Antibody Fv mutants against a DUF905 domain-containing protein

A loop tyrosine stood out in this site on a DUF905 domain-containing protein from Enterobacterales, with side chains from CDR-H1 and CDR-H2 gathered around it. All structures and binding effects described here were predicted by computer, and none was measured at the bench.

Target: MKQKIDSIINGRVLKDSVLVKVSSISKYDDHQVEIRDAHTGQLIWRAWDFEPDFEKELERNLKQFLS

Starting Fv: VH: EVQLVQSGAEVKKPGASVKVSCKASGYTLRDYETHWVRQAPGQGLEWIGYIFLLFGKITYARKFQGRVTMTADTSTSTVYMELSSLRSEDTAVYYCAREGGDSQYTIGYWGQGTLVTVSS VL: DVQVTQSPSSLSASVGDRVTITCRSSQSLLNEDGDNLLSWYLHKPGKAPQLLIYEASIRASGVPDRFSGSGSGTDFTLTISSLQPEDFATYYCQQAYSKYFTFGQGTKVEIK

Modelled complex:
């Protein structure tokens, strides 16, 4: 799953206004993706890899920030 | 704005139980961890546990396992912590808090605290 | 359980002083992503705790530059470069490596 998540993110060029972080959360045995405002650090969007349609929603939310 | 409002102070006798409420606003309760932390007079901060509805996960500090129960009511956006078999050592201010905005490994957005006094 | 121990338990300082507080963990707090899962909080009586530093060295939003954190693995340091009147408080470290969070016992910073 992490390699697939990385592939989705790394296949895109994103605006400098956001940061994308992928985390392995051992207490939940899952991966989390966050999109944050690069200036304030404020959370824009978060999802966990077990959620329904996770890959589709990740792609959709990344699309909003393409360069 | 993220806000957590707790129920009022309680005075209890040893052996009783107390149930503290924590009403959340400005975010979806289900999507974030809610932690409970207490501070007894003259003592440091002590973590009690957390509830995270998205994962259906509840974790209690080992010291409190068997005496603490955390529940939530999403329809009222409220988390509850119940501590049973109270002793004088349980006299403390009890805080609820959401996971921090900067990192999920932090505790941020604290309630105002609820004083629980256990008097013999 | 993962225990964290602070030093000193208390100190007296004047406005303008450089203050250093240490936190030592019973085991490494470095996770598989390379992050040190240690945070620092400021706590004043009658107020909620305030996050200062997370991941050992990252300043939380809105925290003044005079606060800095350093360290890795088991040994961590909070530094206040020039103590201000509002900084007289008790400081806590907190580990999040375990699913059972723990706080250090606290360091009370008092006016000299």
């Amino acid at each position: 799953m992490k390699q697939k998540i990385d592939s989705i993110i790394n296949g895109r060029v994103l605006k400098d206004s956001v940061l994308v972080k992928v985390s392995s959360i051992s207490k939940y045995d899952d991966h989390q993706v966050e999109i944050r405002d690069a200036h304030t650090g404020q959370l824009i969007w978060r999802a966990w890899d077990f959620e329904p349609d996770f890959e589709k929603e990740l792609e959709r939310n990344l699309k909003q920030f393409l360069s | 704005e993220v806000q957590l409002v707790q129920s009022g102070a309680e005075v209890k006798k040893p052996g009783a139980s107390v149930k503290v409420s924590c009403k959340a606003s400005g975010y979806t309760l289900r999507d974030y961890e809610t932690h409970w932390v207490r501070q007894a007079p003259g003592q440091g901060l002590e973590w009690i546990g957390y509830i995270f509805l998205l994962f259906g996960k509840i974790t209690y500090a080992r010291k409190f396992q068997g005496r603490v129960t955390m529940t939530a009511d999403t329809s009222t956006s409220t988390v509850y912590m119940e501590l049973s078999s109270l002793r004088s050592e349980d006299t403390a201010v009890y805080y609820c808090a959401r996971e921090g905005g900067d990192s999920q490994y932090t505790i941020g957005y604290w309630g105002q605290g609820t004083l629980v006094t256990v008097s013999s | 359980d993962v225990q964290v121990t602070q030093s000193p338990s208390s100190l007296s300082a004047s406005v303008g002083d450089r203050v250093t507080i240490t936190c030592r963990s019973s085991q490494s707090l470095l996770n598989e992503d390379g992050d040190n899962l240690l945070s620092w909080y400021l706590h004043k009586p009658g107020k909620a705790p305030q996050l200062l530093i997370y991941e050992a060295s990252i300043r939380a939003s809105g925290v003044p530059d005079r606060f800095s954190g350093s360290g890795s693995g088991t040994d961590f340091t909070l530094t206040i470069s020039s103590l201000q009147p509002e900084d007289f408080a008790t400081y806590y470290c907190q580990q999040a490596y375990s699913k059972y969070f723990t706080f250090g016992q606290g360091t009370k910073v008092e006016i000299k």

Numbering runs sequentially along each chain, not by an antibody scheme. That tyrosine, target Y28, met VH E33, Y50, F52, F55 and K57. Salt bridges joined VH E33 to target K27, VH E99 to target R46, and VL E55 to target K21. Each mutant was built on the best design so far, the template, which changed only when a mutant beat it.

1. VH E33N and VH Q104E replaced a glutamate that bonded to target K27 and Y28, and a glutamine that lay against target I25 and hydrogen-bonded to Q32. Set against the template, the mutant was predicted to be inferior. It could not be placed reliably on the target. Losing the K27 salt bridge may have hurt, but neither mutation was tested alone.

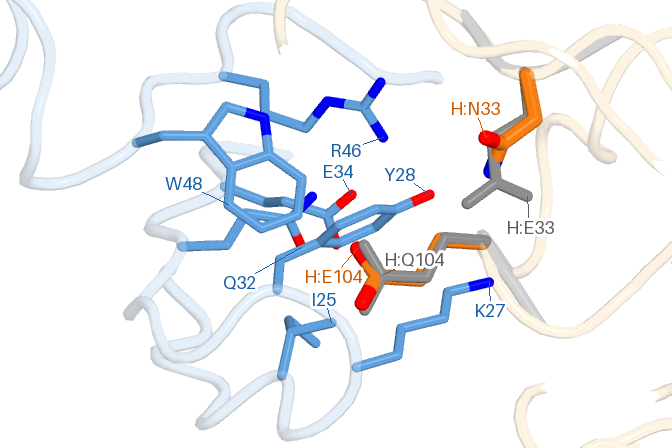
VH E33N and Q104E, overlaid on the template's pose near target I25, K27, Y28 and Q32, with old side chains gray, new ones orange and target residues blue. Only one of the repeated predictions is pictured each time, with dashes for its possible hydrogen bonds; the text counts only contacts that most of the models share.

2. VH G101Y and VH D102R changed a glycine whose backbone hydrogen-bonded to target R36 and an aspartate that grazed it. The complex was predicted to form less readily, and its geometry was uncertain. Added bulk or a positive charge beside that arginine could have been responsible.

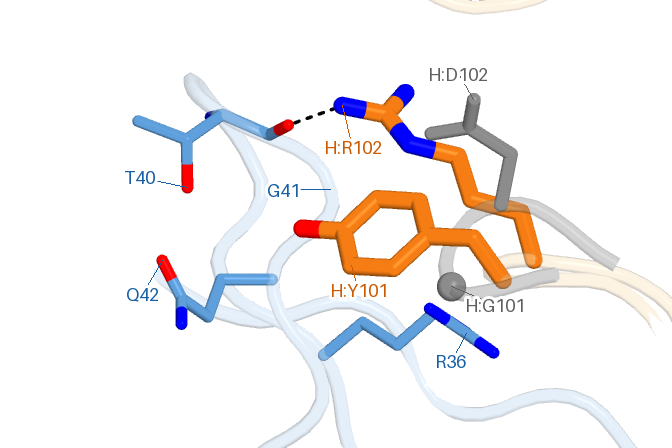
VH G101Y and D102R near target R36, T40 and Q42.

3. VL D33F and VL K99D altered an aspartate hydrogen-bonded to the target S24 backbone and a lysine at the fringe of target K27. Bottom line: predicted binding was about the same, so the template stayed. The phenylalanine rested on target S24, which VL E32 released, while VL S61 gained a possibly compensating bond to the target T40 backbone.

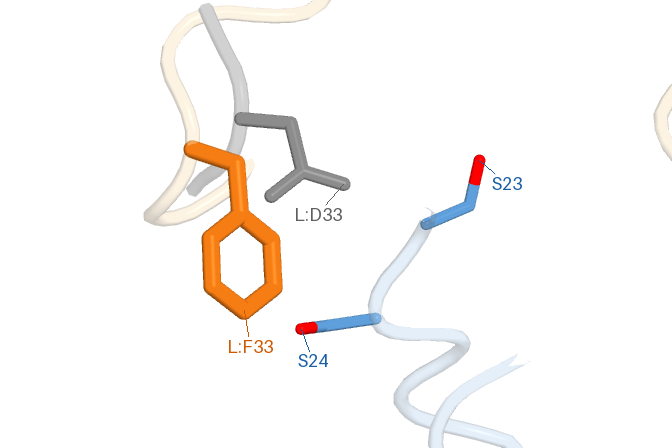
VL D33F beside target S23 and S24.

4. VH Y32A removed a ring that brushed target L43 and R46, while VL D33N neutralized the aspartate bonded to target S24. Modelled binding fell short of the template's. No dependable pose emerged, so contacts could not explain the loss.

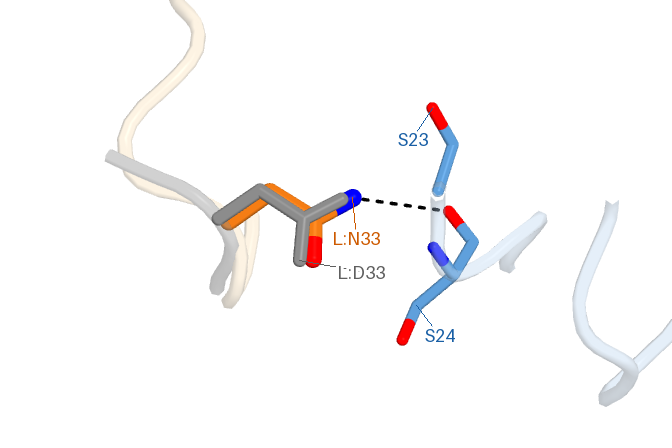
VL D33N beside target S23 and S24.

5. VL K99S and VL F101Y changed two CDR-L3 residues that only skimmed target K27. The complex was expected to form more readily, and this became the template. The tyrosine hydrogen-bonded to target K27, although VH Q104 lost its bond to target Q32. Both the added hydroxyl and the removal of a like charge plausibly suited the target lysine.

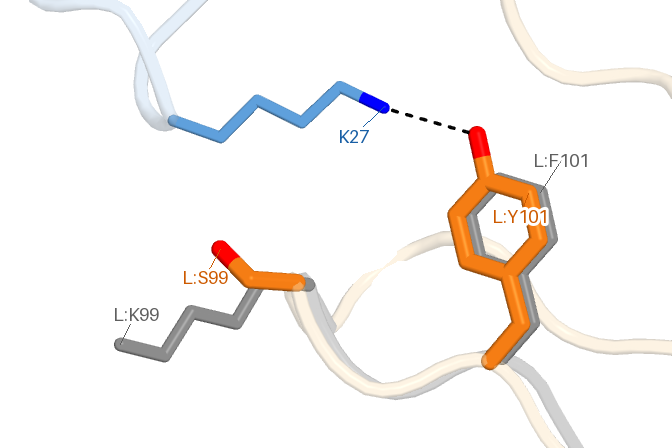
VL K99S and F101Y around target K27.

6. VH Y50N and VH F55K replaced two CDR-H2 aromatics. The tyrosine had pressed against target Y28 and hydrogen-bonded to it, and the phenylalanine had covered target Y28, D30, W48 and F50. The verdict was improved predicted binding, and both were carried forward. The asparagine made only faint contacts, but the lysine kept target Y28 and F50 and formed a salt bridge with D30. Lysine probably fitted because its hydrocarbon stem could lie along the rings while its tip met the acid, though the pair shared the credit.

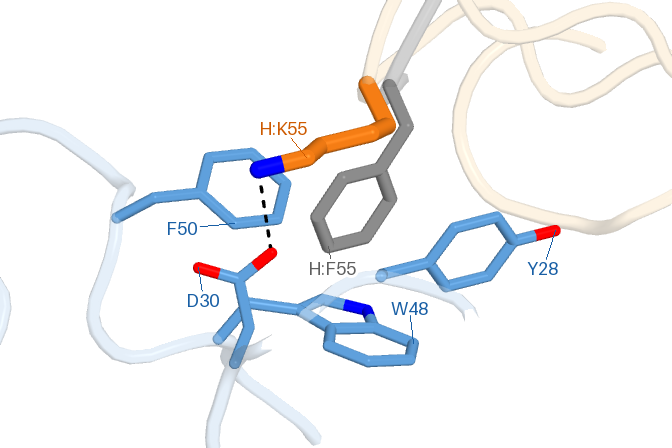
VH F55K among target Y28, D30, W48 and F50.

7. VH L54K and VH Q104P changed a leucine resting on target F50 and a glutamine loosely surrounded by target I25, K27, Q32, R46 and W48. Compared with the template, computed binding was inferior, even though the lysine kept target F50 and formed a salt bridge with E51. Proline may have strained CDR-H3, or the new bridge may not have repaid the cost of shedding water.

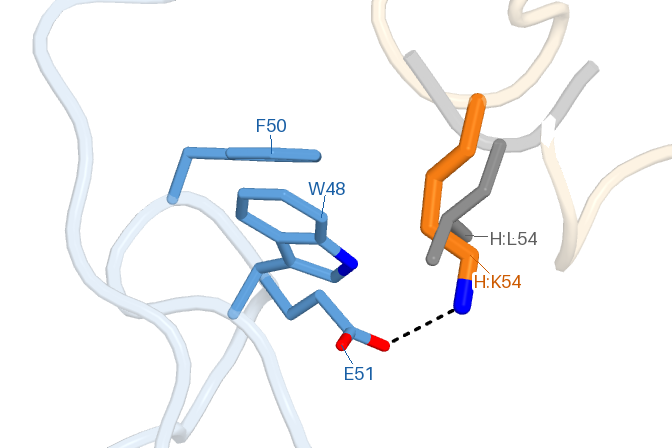
VH L54K near target W48, F50 and E51.

8. VH E99Y replaced the salt-bridge partner of target R46, and VL Y97H changed a ring just within reach of target S26. The complex was predicted to form far less readily. No trustworthy arrangement was found, but the lost charge pair was the likelier cause.

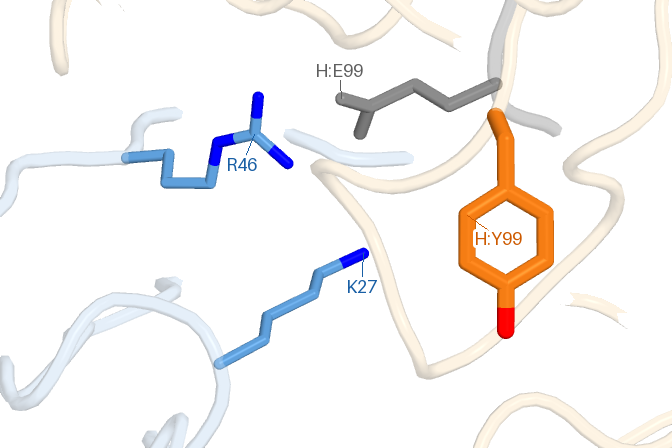
VH E99Y, overlaid on the template's pose near target K27 and R46.

9. VL D33F returned, this time with VL S99T. The aspartate now touched target S23 and bonded to both the backbone and side chain of S24, while the serine grazed target K27. Bottom line: much poorer predicted binding. The phenylalanine spread across target K2, S24, I25, S26 and H31, the threonine reached target Y28, and VL E32 lost target S24. The contrast with mutant 3 suggested that there was now more hydrogen bonding to lose, although the threonine may also have mattered.

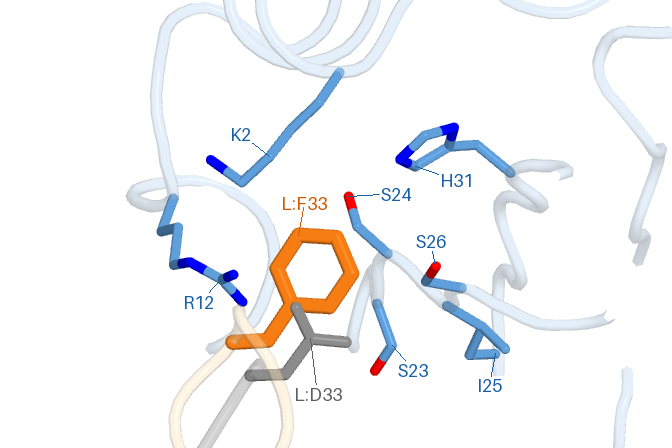
VL D33F among target K2, S24, I25, S26 and H31.

10. VH L54I moved the branch point of the side chain lying against target F50. Next to the template, it was the weaker predicted binder. Isoleucine kept that contact, and VH K55 gained a bond to the target Y28 backbone, so the contacts left the drop unexplained.

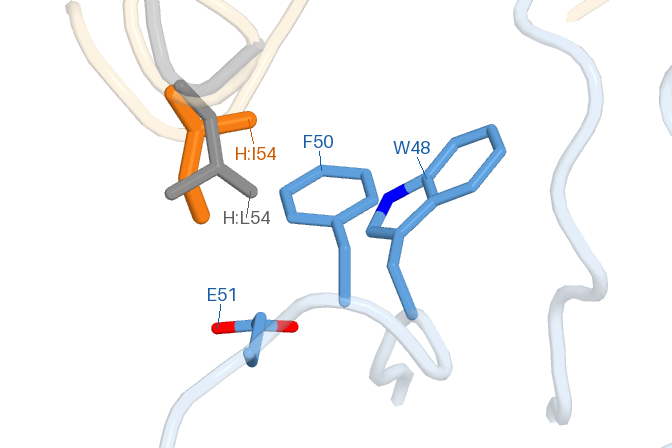
VH L54I near target W48, F50 and E51.

11. VH K55M and VL S99Q replaced the lysine spanning target Y28, F50 and D30, and the serine near target K27. The complex was expected to form much less readily. Methionine lay against target Y28, W48 and F50, and glutamine stayed peripheral, pointing to the missing D30 salt bridge as the probable cost.

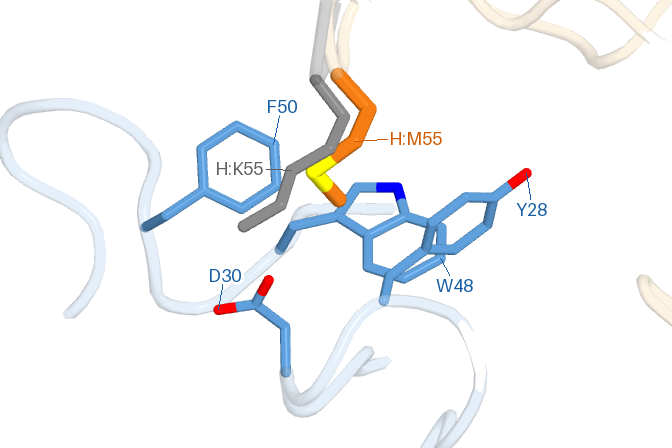
VH K55M among target Y28, D30, W48 and F50.

12. VH Q104T shortened the glutamine that lightly contacted target I25, K27, Q32, R46 and W48. The result was improved predicted binding and a new template. Threonine itself made only glancing contacts, but neighboring VH Y105 gained a hydrogen bond to the target S24 backbone. The small, branched residue may have helped by settling the loop.

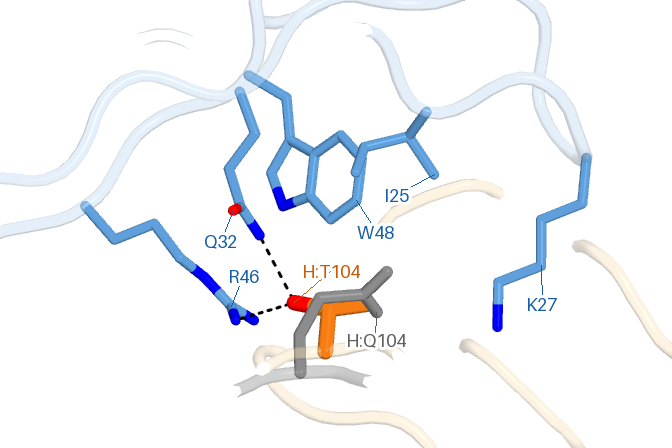
VH Q104T among target I25, K27, Q32, R46 and W48.

13. VH E99D trimmed one methylene from the acid paired with target R46. Measured only by prediction against the template, binding was far inferior. The salt bridge survived and VH Y32 gained contact with target L43, so no lost contact accounted for it. Perhaps the shorter acid reached the arginine only with poorer geometry.

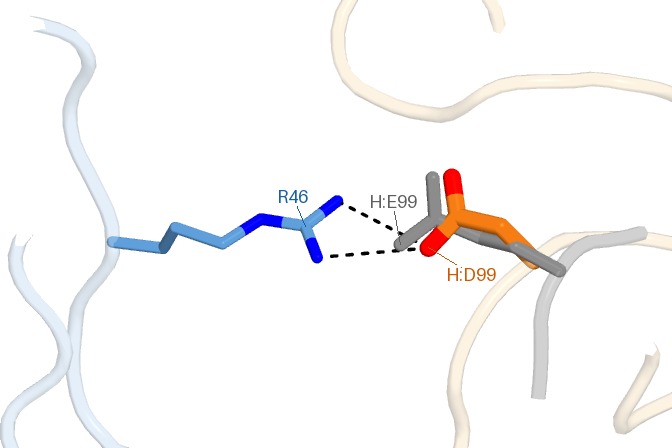
VH E99D beside target R46.

14. VL D33Q put a longer, neutral residue in place of the aspartate hydrogen-bonded to target S24. The complex was predicted to form less readily. Glutamine lay against target K2 and S26 instead, and VL E32 and VH Y105 also lost their bonds to target S24. New bonds elsewhere apparently did not make up for that network.

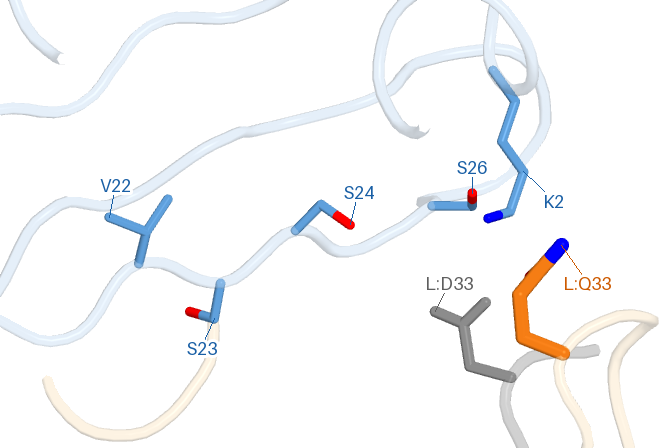
VL D33Q near target K2, S24 and S26.

15. VH E99A removed the acid facing target R46, and VL Y101K replaced the tyrosine bonded to target K27. Bottom line: far poorer computed binding. The pose was unresolved, but an unpaired arginine and repulsion between lysines were both plausible penalties.

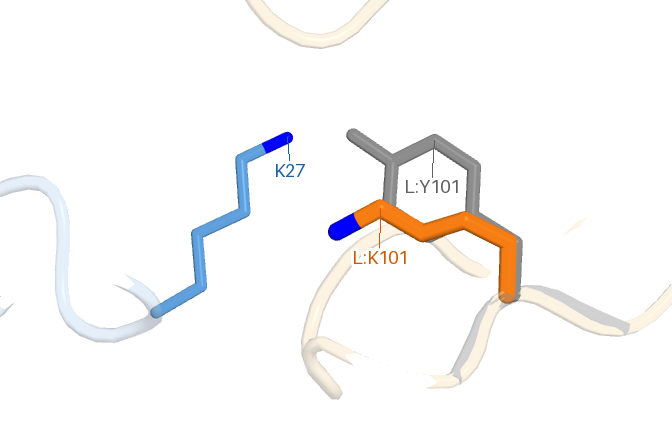
VL Y101K, overlaid on the template's pose beside target K27.

16. VH K55I changed only the lysine that lay along target Y28 and F50 and paired with D30. Against the template, modelled binding was much worse. Isoleucine retained both ring contacts but could not form the salt bridge. Although other contacts shifted too, this supported the reading of mutant 11 that the charge mattered.

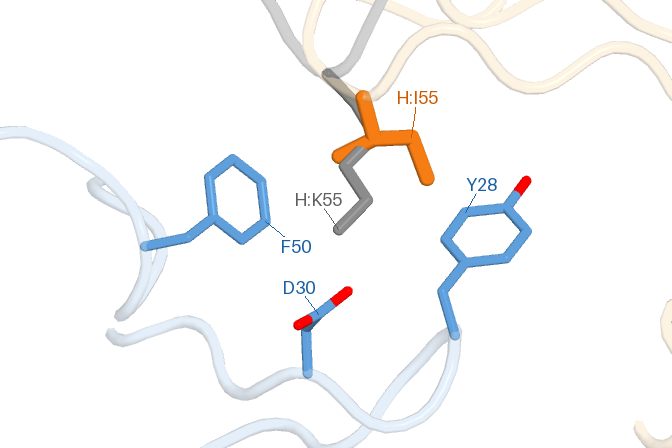
VH K55I among target Y28, D30 and F50.

17. VH D102I and VH T104R changed an aspartate skirting target R36 and a threonine close to target K27, Q32, R46 and W48. The complex was predicted to form far less readily, with no reliable placement. Making CDR-H3 more positive probably disagreed with this basic surface, and arginine may also have crowded it.

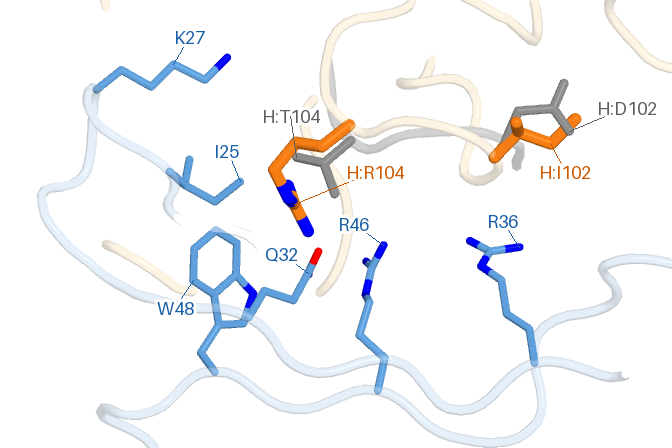
VH D102I and T104R near target K27, Q32, R36, R46 and W48.

The best design overall was mutant 12, carrying VH Y50N, F55K and Q104T with VL K99S and F101Y. Its predicted binding was far better than that of the starting Fv, and its interface was modelled with confidence.

Final Fv: VH: EVQLVQSGAEVKKPGASVKVSCKASGYTLRDYETHWVRQAPGQGLEWIGNIFLLKGKITYARKFQGRVTMTADTSTSTVYMELSSLRSEDTAVYYCAREGGDSTYTIGYWGQGTLVTVSS VL: DVQVTQSPSSLSASVGDRVTITCRSSQSLLNEDGDNLLSWYLHKPGKAPQLLIYEASIRASGVPDRFSGSGSGTDFTLTISSLQPEDFATYYCQQAYSSYYTFGQGTKVEIK

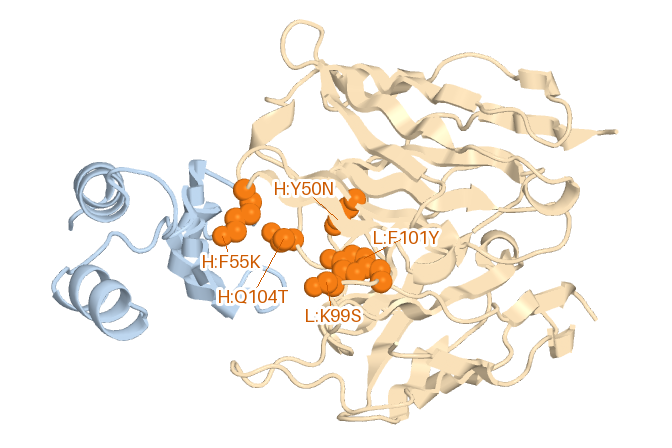
The final complex, with the target pale blue, the Fv pale orange and side chains that differ from the start as orange spheres.

Overall, the predictions favored acidic and polar partners for the target's basic residues. Target R46 was best served by glutamate at VH 99, where even aspartate fared badly. Target K27 took VH E33 and the hydroxyl of VL Y101, target K21 took VL E55, and target R36 took the backbone of VH G101.

At the aromatic patch of target Y28, W48 and F50, the preferred arrangement combined the ring of VH F52, which was never varied, with leucine at VH 54 and a lysine at VH 55 that reached target D30. Around target S24, the models favored hydrogen bonds from VL E32, VL D33 and VH Y105, with a compact threonine at VH 104. They argued against a purely hydrophobic residue at VH 55, longer neutral residues at VL 33 once that network had formed and, on the evidence of paired mutations only, extra positive charge in CDR-H3.